# Fitting a minibinder to the helical face of a flagellar protein

A surface rich in alanine and glycine offers a binder few side chains to grip. That was the problem at this site on a flagellar protein from Rhodospirillales, where small residues lay along helices among methionines, a tyrosine and several charged groups. Every binding outcome here came from a prediction, as did every structure; nothing was measured.

Target sequence: MALKLRLKPCERVVINGCVVQNENRRYTLTISNFAQIIRGSDILQEEDAVTPVRRAYFLIQSMLLDPEVAANGSGAVAAMMAQLYTAFARPDIQDRIARAMGHVGERDYYKALSALRPVMEYEGTLLAPPPAASPSATPSAPAASFQADGIGHHAGG

Starting binder sequence: ERLRRIWKELLEYVKEKDPDLARKVIEYVKKNPNMRRFFGELIDEGGESYEGAMEFLRKILDNAQ

Folding the sequences together gives this model.
């Protein structure tokens, strides 16, 4: 399957472990065969992989970057993703995790990471402390309904 | 090959323990064939038991309905 990869000026991308930096112009590449690809802006640093979803993301990223990690880490990532699936109650989040599981199963780590980014964003909203406020703080507000994430409108879906 | 064998063993385990679930699993993996390899890895090197994998399949199928 061909992929068109549009590169911004000076953008870095990793293709099959090779770090490629675009020149000072916009270019589009056609990748005619399957390749393990990740944009530099999507790379998670190891020191930031401190939550369950980020740890899974980081392991999958490492598998994308290094075939030996992919060969040796597939069991660990499967176990981590199964745990993630059961840790969340929202069906749309669970569906995104299941999509990532299928992508890992086909060794498409680029798509697996793409599926997990919204899950990481959601995890961030759950782990963030309520906004610290003086009493009666601004309406950017901690008292706003967080949409109880365990109450699914889509049960029965 | 090895992961496909493990998947077949898991499916036989599910058929023996819960035939109704086994039918749902068969239909699910027809639509989601890459999940067979995922479950193979989960059991092979992921450390999951056949019983645990069956219960995980049940959770996935409950959400998929």

The 65-residue binder met the target with its third and fourth helices. Each candidate was made from, and compared with, the best design so far, called the template.

## Ser74 and the nearby alanines of the target

Against the target, the E41D form performed better than the template in the prediction. The binder's Glu41, in helix 3, had hydrogen-bonded to target Ser74. The shorter Asp41 still touched Ser74 but traded that bond for a salt bridge with target Arg107, a plausible source of the gain. The change was kept.

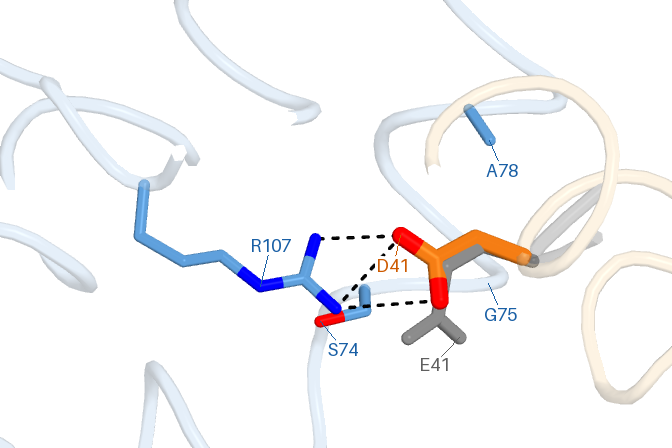
E41D, with the old side chain gray, the new one orange, and target Ser74, Gly75, Ala78 and Arg107 blue. These views use one predicted model apiece and draw its polar contacts as dashes; the text follows the consensus of the predictions, so the two can differ.

Together, R37K, L42A and F56W were predicted to impair binding severely. In the template, Arg37 lay against target Gly105, Leu42 covered Ala78, Ala79 and Ala82, and Phe56 met Ala82, Tyr85, Thr86 and Met101. The candidate had no reliable placement, and no single change could be blamed.

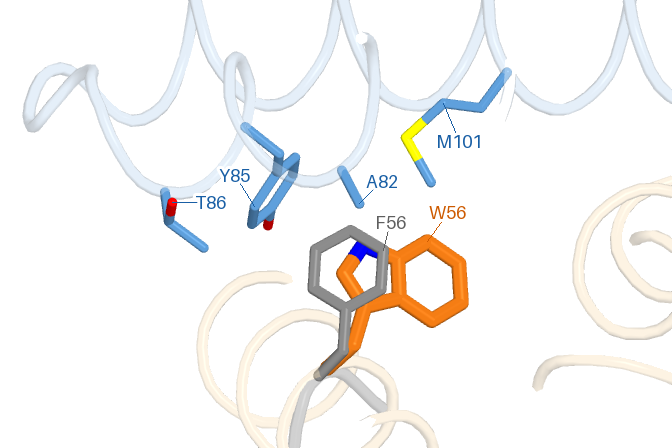
F56W, laid onto the earlier pose beside target Ala82, Tyr85, Thr86 and Met101.

After D41N, the computed affinity was far lower, and the binding position became uncertain. Asparagine is about the size of aspartate but neutral, so it cannot form the salt bridge to target Arg107. This suggested that charge mattered here.

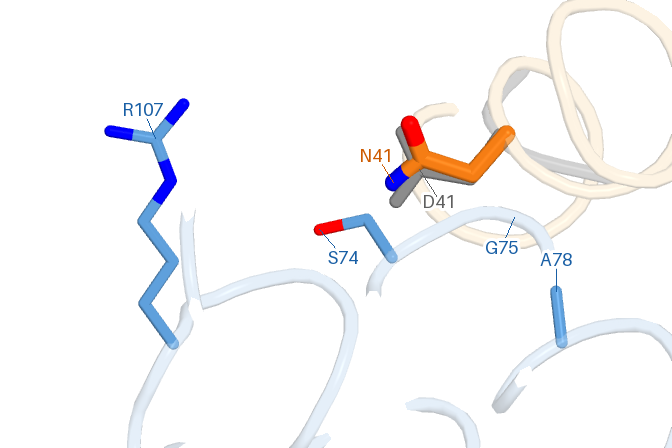
D41N near target Ser74 and Arg107.

The expected effect of L42M was much weaker binding. No dependable complex emerged. Branched leucine may have fitted the target's alanine patch more snugly than the longer, more flexible methionine could.

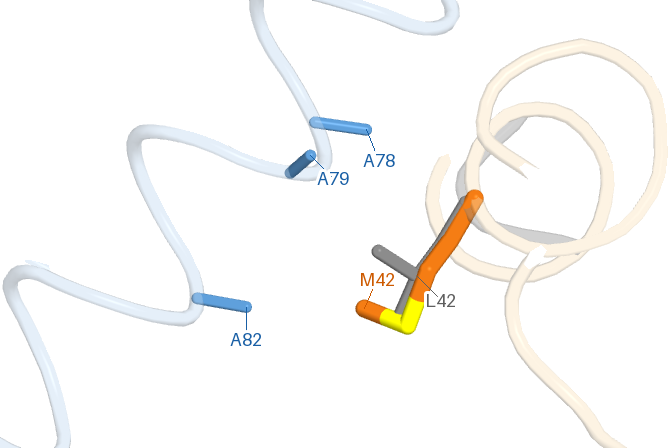
L42M opposite target Ala78, Ala79 and Ala82.

## Around the target's Met101 and Gly102

According to the model, N34Y greatly diminished binding. The binder's Asn34 had hydrogen-bonded to target Glu106 and the backbone of Gly102, whereas the tyrosine candidate could not be placed with confidence. A large ring perhaps lacked room so near the target's main chain.

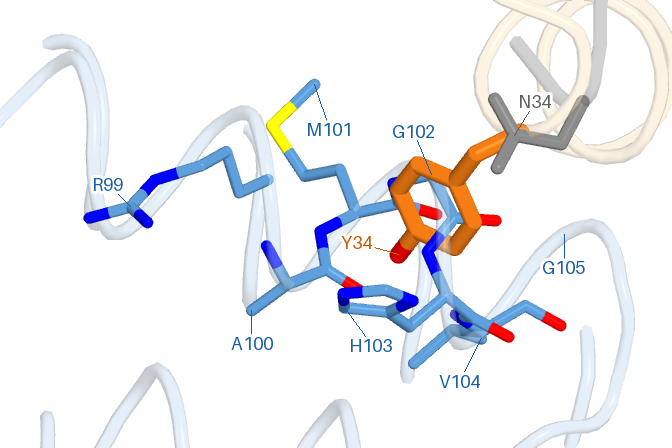
N34Y, laid onto the earlier pose along target Arg99 to Gly105.

The F38V form performed worse than the template in the calculation. The binder's Phe38 had spanned target Ala78, Met81 and Met101, but valine reached only Met101, and Asp41 exchanged its salt bridge for a hydrogen bond to target Ser74. Valine, though nonpolar, seemed too short to cover the patch.

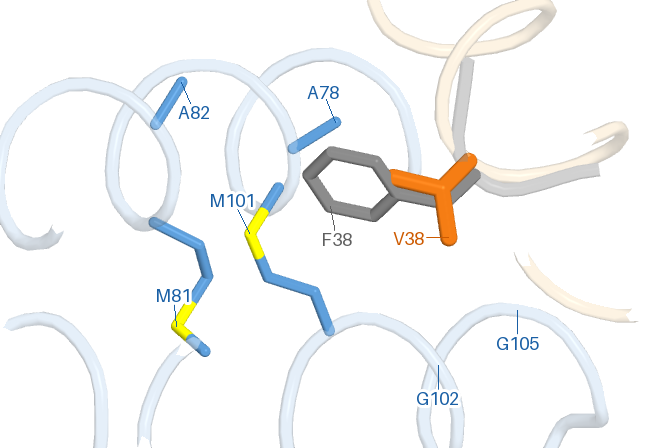
F38V among target Ala78, Met81 and Met101.

F38Q was predicted to impair binding heavily. No convincing arrangement replaced the ring's contacts, possibly because a polar amide is costly to bury against alanine and methionine.

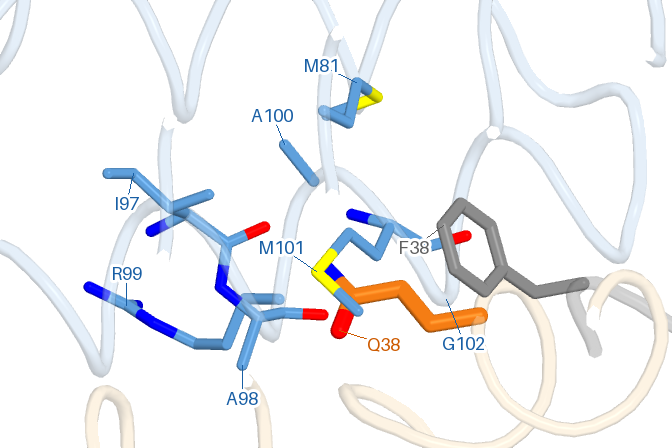
F38Q, laid onto the earlier pose near target Met81, Ala98 and Met101.

After M35Q, D41T and K59I, the modelled affinity was much lower. The binder's Met35 had rested on target Met101, Asp41 had paired with Arg107, and Lys59 had touched Thr86. The new contacts could not be established. Losing the acid or the nonpolar methionine may have hurt, but the effects were inseparable.

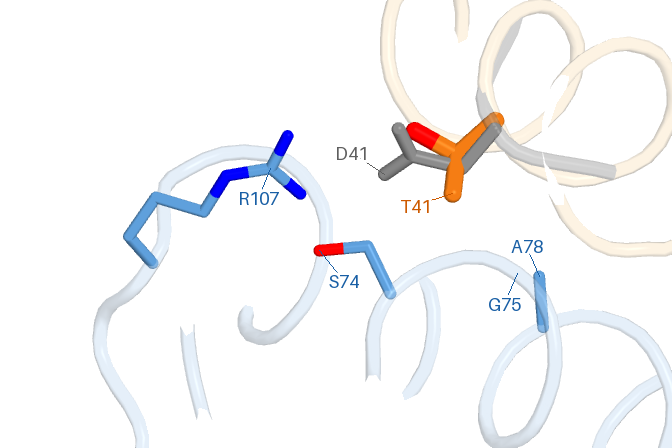
D41T, laid onto the earlier pose beside target Ser74 and Arg107.

The predicted effect of N34G was much stronger binding. Glycine gave up the asparagine side chain and hydrogen-bonded to target Glu106 through its own backbone. Read alongside N34Y, this suggested a tight spot where less bulk allowed an easier approach. The template now carried Gly34 and Asp41.

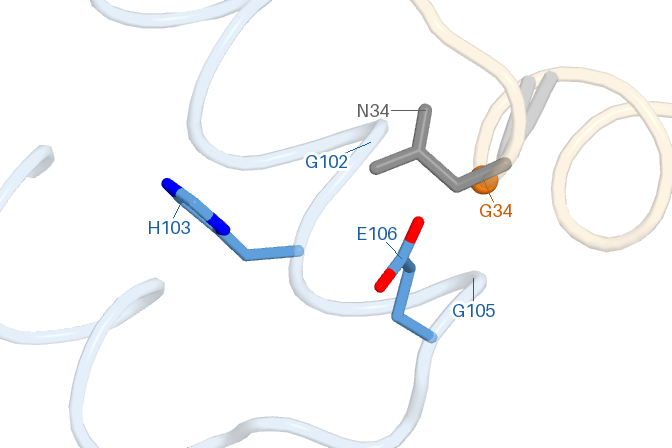
N34G facing target Gly102, Gly105 and Glu106.

## Along the binder's third and fourth helices

In the model, D41F, E45D and N63F together sharply diminished binding. Phe41 still touched target Ser74 but had no salt bridge, and position 45 only grazed the target before and after. Phe63 stayed against target Gln94 while losing Asn63's hydrogen bonds to target Tyr85 and the Pro91 backbone. These polar losses may have combined to cause the drop.

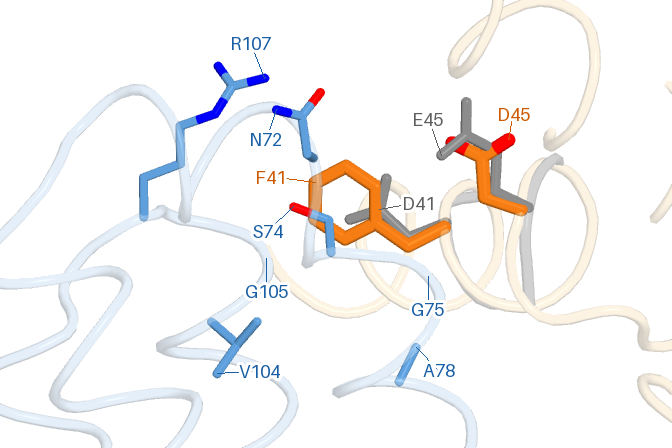
D41F and E45D near target Asn72, Ser74, Gly75 and Arg107.

The form carrying F38V, E45Y and G46Q was predicted to perform on a par with the template. Val38 again reached only target Met101, and Asp41 again lost its salt bridge. However, two previously marginal positions made firmer contact: Tyr45 with target Gly75 and Ala76, and Gln46 with Ala79. These may have offset the valine, although the presence of Gly34 also distinguished this candidate from F38V alone. The changes were not kept.

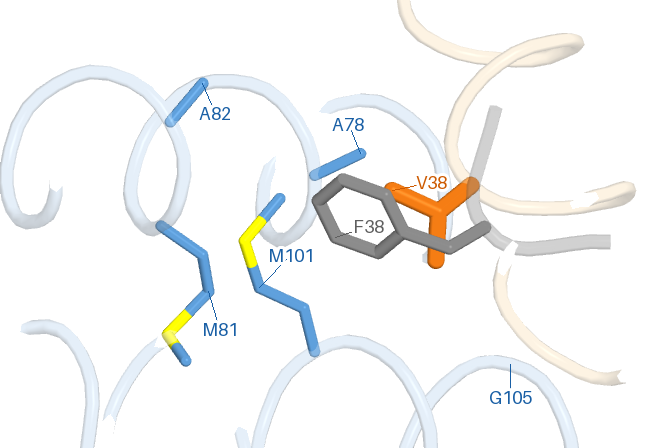
F38V beside target Ala78, Met81, Ala82 and Met101.

D62K made little difference to computed binding. Neither residue held a lasting contact with the target, which probably explained why a charge reversal was tolerated. The binder's Leu42 picked up target Ala82, but the template stayed as it was.

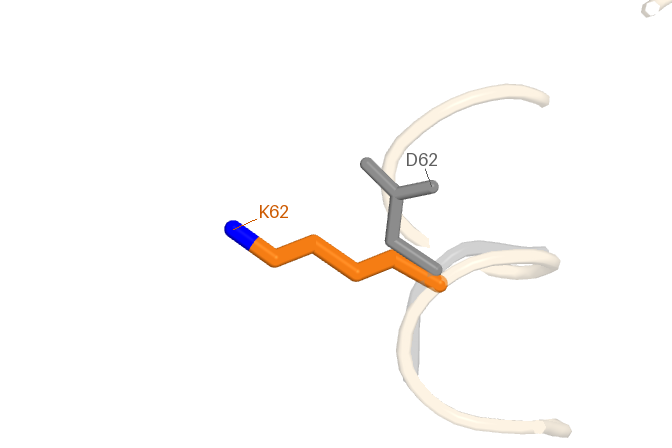
D62K, with no target residue near enough to draw.

After E1N, D41E and F56L, the predicted affinity was higher. Position 1 remained out of steady contact, Glu41 touched target Ser74 without the salt bridge, and Leu56 kept target Ala82 and Tyr85 but lost Met101. Elsewhere, Met35 gained target Ala98, Leu42 gained Ala82, and the binder's hydrogen bond to Tyr85 passed from Asn63 to the Lys59 backbone.

The helices may have settled differently, but the contacts did not reveal which change helped. All three were carried forward, including the return to glutamate, even though aspartate had been favored in the starting background.

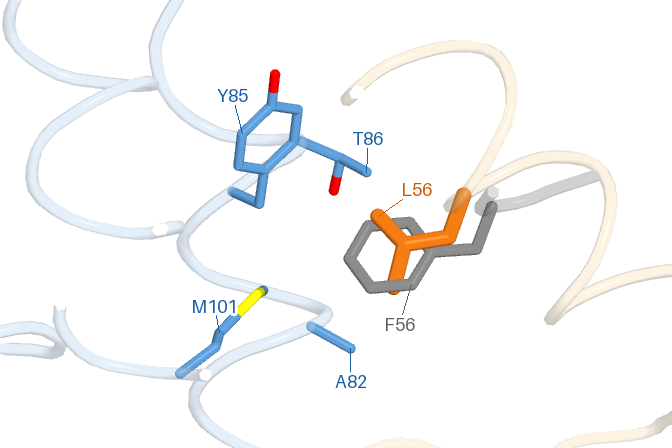
F56L against target Ala82, Tyr85, Thr86 and Met101.

## The target's methionines and Tyr85

The expected effect of G34W, F38W and E41H was far weaker binding. In the template, Gly34 skimmed the target near Gly102, Phe38 covered the methionines and Glu41 met Ser74. The candidate yielded no trustworthy pose. Crowding and loss of the acid were both plausible causes.

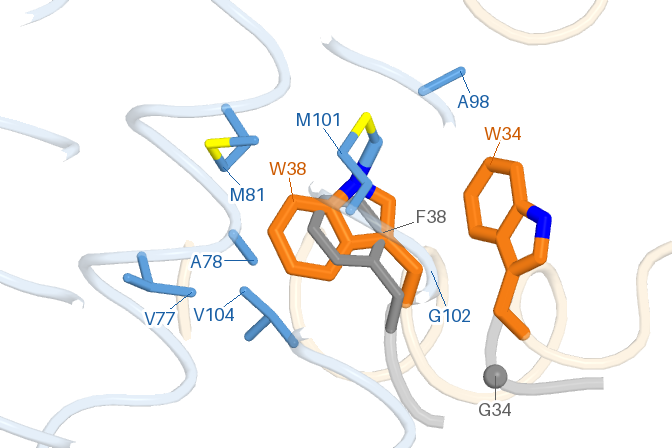
F38W and G34W near target Ala78, Met81, Met101 and Gly102.

From what the model indicated, K59L had essentially no effect on binding. Both residues hydrogen-bonded to target Tyr85 through the binder's backbone, so the side chain apparently mattered little. The template retained lysine.

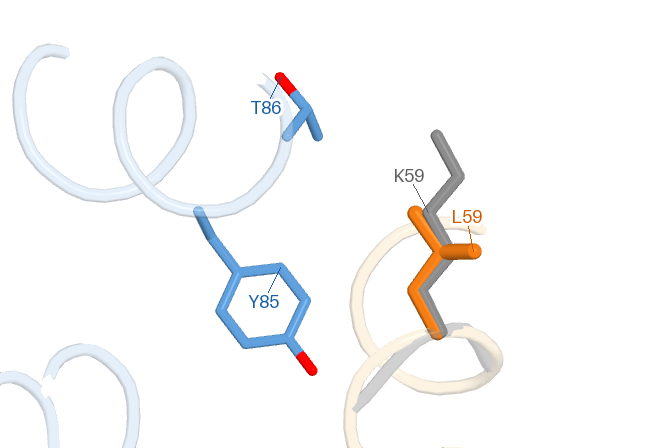
K59L beside target Tyr85 and Thr86.

Against the target, the F38Y form was predicted to perform far worse than the template. The binder shifted: Tyr38 left target Ala78, Met81 and Met101 for Pro52, Leu84 and Phe88, and hydrogen-bonded to Glu123. The original nonpolar patch presumably offered the added hydroxyl no good partner.

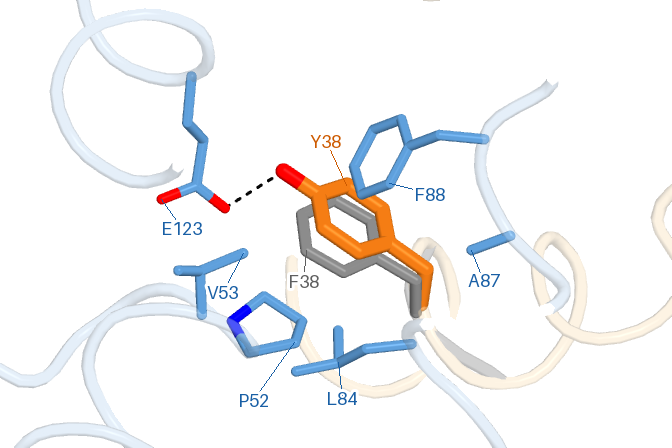
F38Y, with the old binder laid onto the new pose near target Pro52, Leu84, Phe88 and Glu123.

## The interface as a whole

The best design differed from the start by E1N, N34G and F56L, and its predicted binding was far better, with a confidently modelled interface.

Final binder sequence: NRLRRIWKELLEYVKEKDPDLARKVIEYVKKNPGMRRFFGELIDEGGESYEGAMELLRKILDNAQ

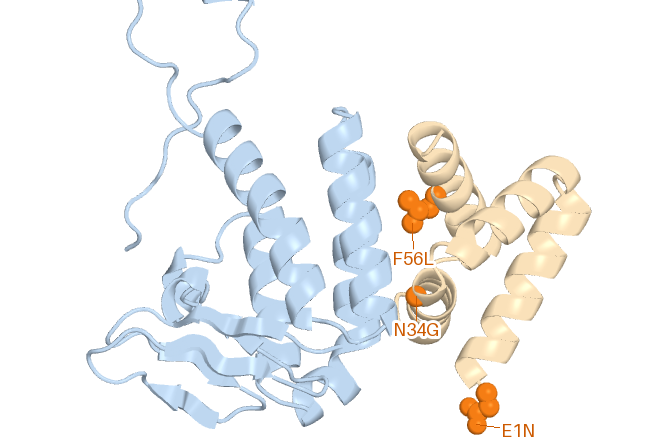
The final complex, with the target pale blue, the binder pale orange and side chains that differ from the start as orange spheres.

The predictions favored a closely fitted nonpolar center: binder Phe38 on target Ala78, Met81 and Met101, Leu42 on the alanines, and Met35 beside Met101. From helix 4, Leu56 and Ile60 lay against target Tyr85, while the Lys59 backbone and Asn63 supplied hydrogen bonds. The individual importance of positions 35, 56, 60 and 63 was not isolated.

At the edges, the predictions favored glycine at binder position 34 and an acid at 41, either aspartate or glutamate, while positions 59 and 62 tolerated the single changes tried. They argued against bulk at 34, a smaller or more polar residue at 38, a neutral residue at 41 and methionine at 42.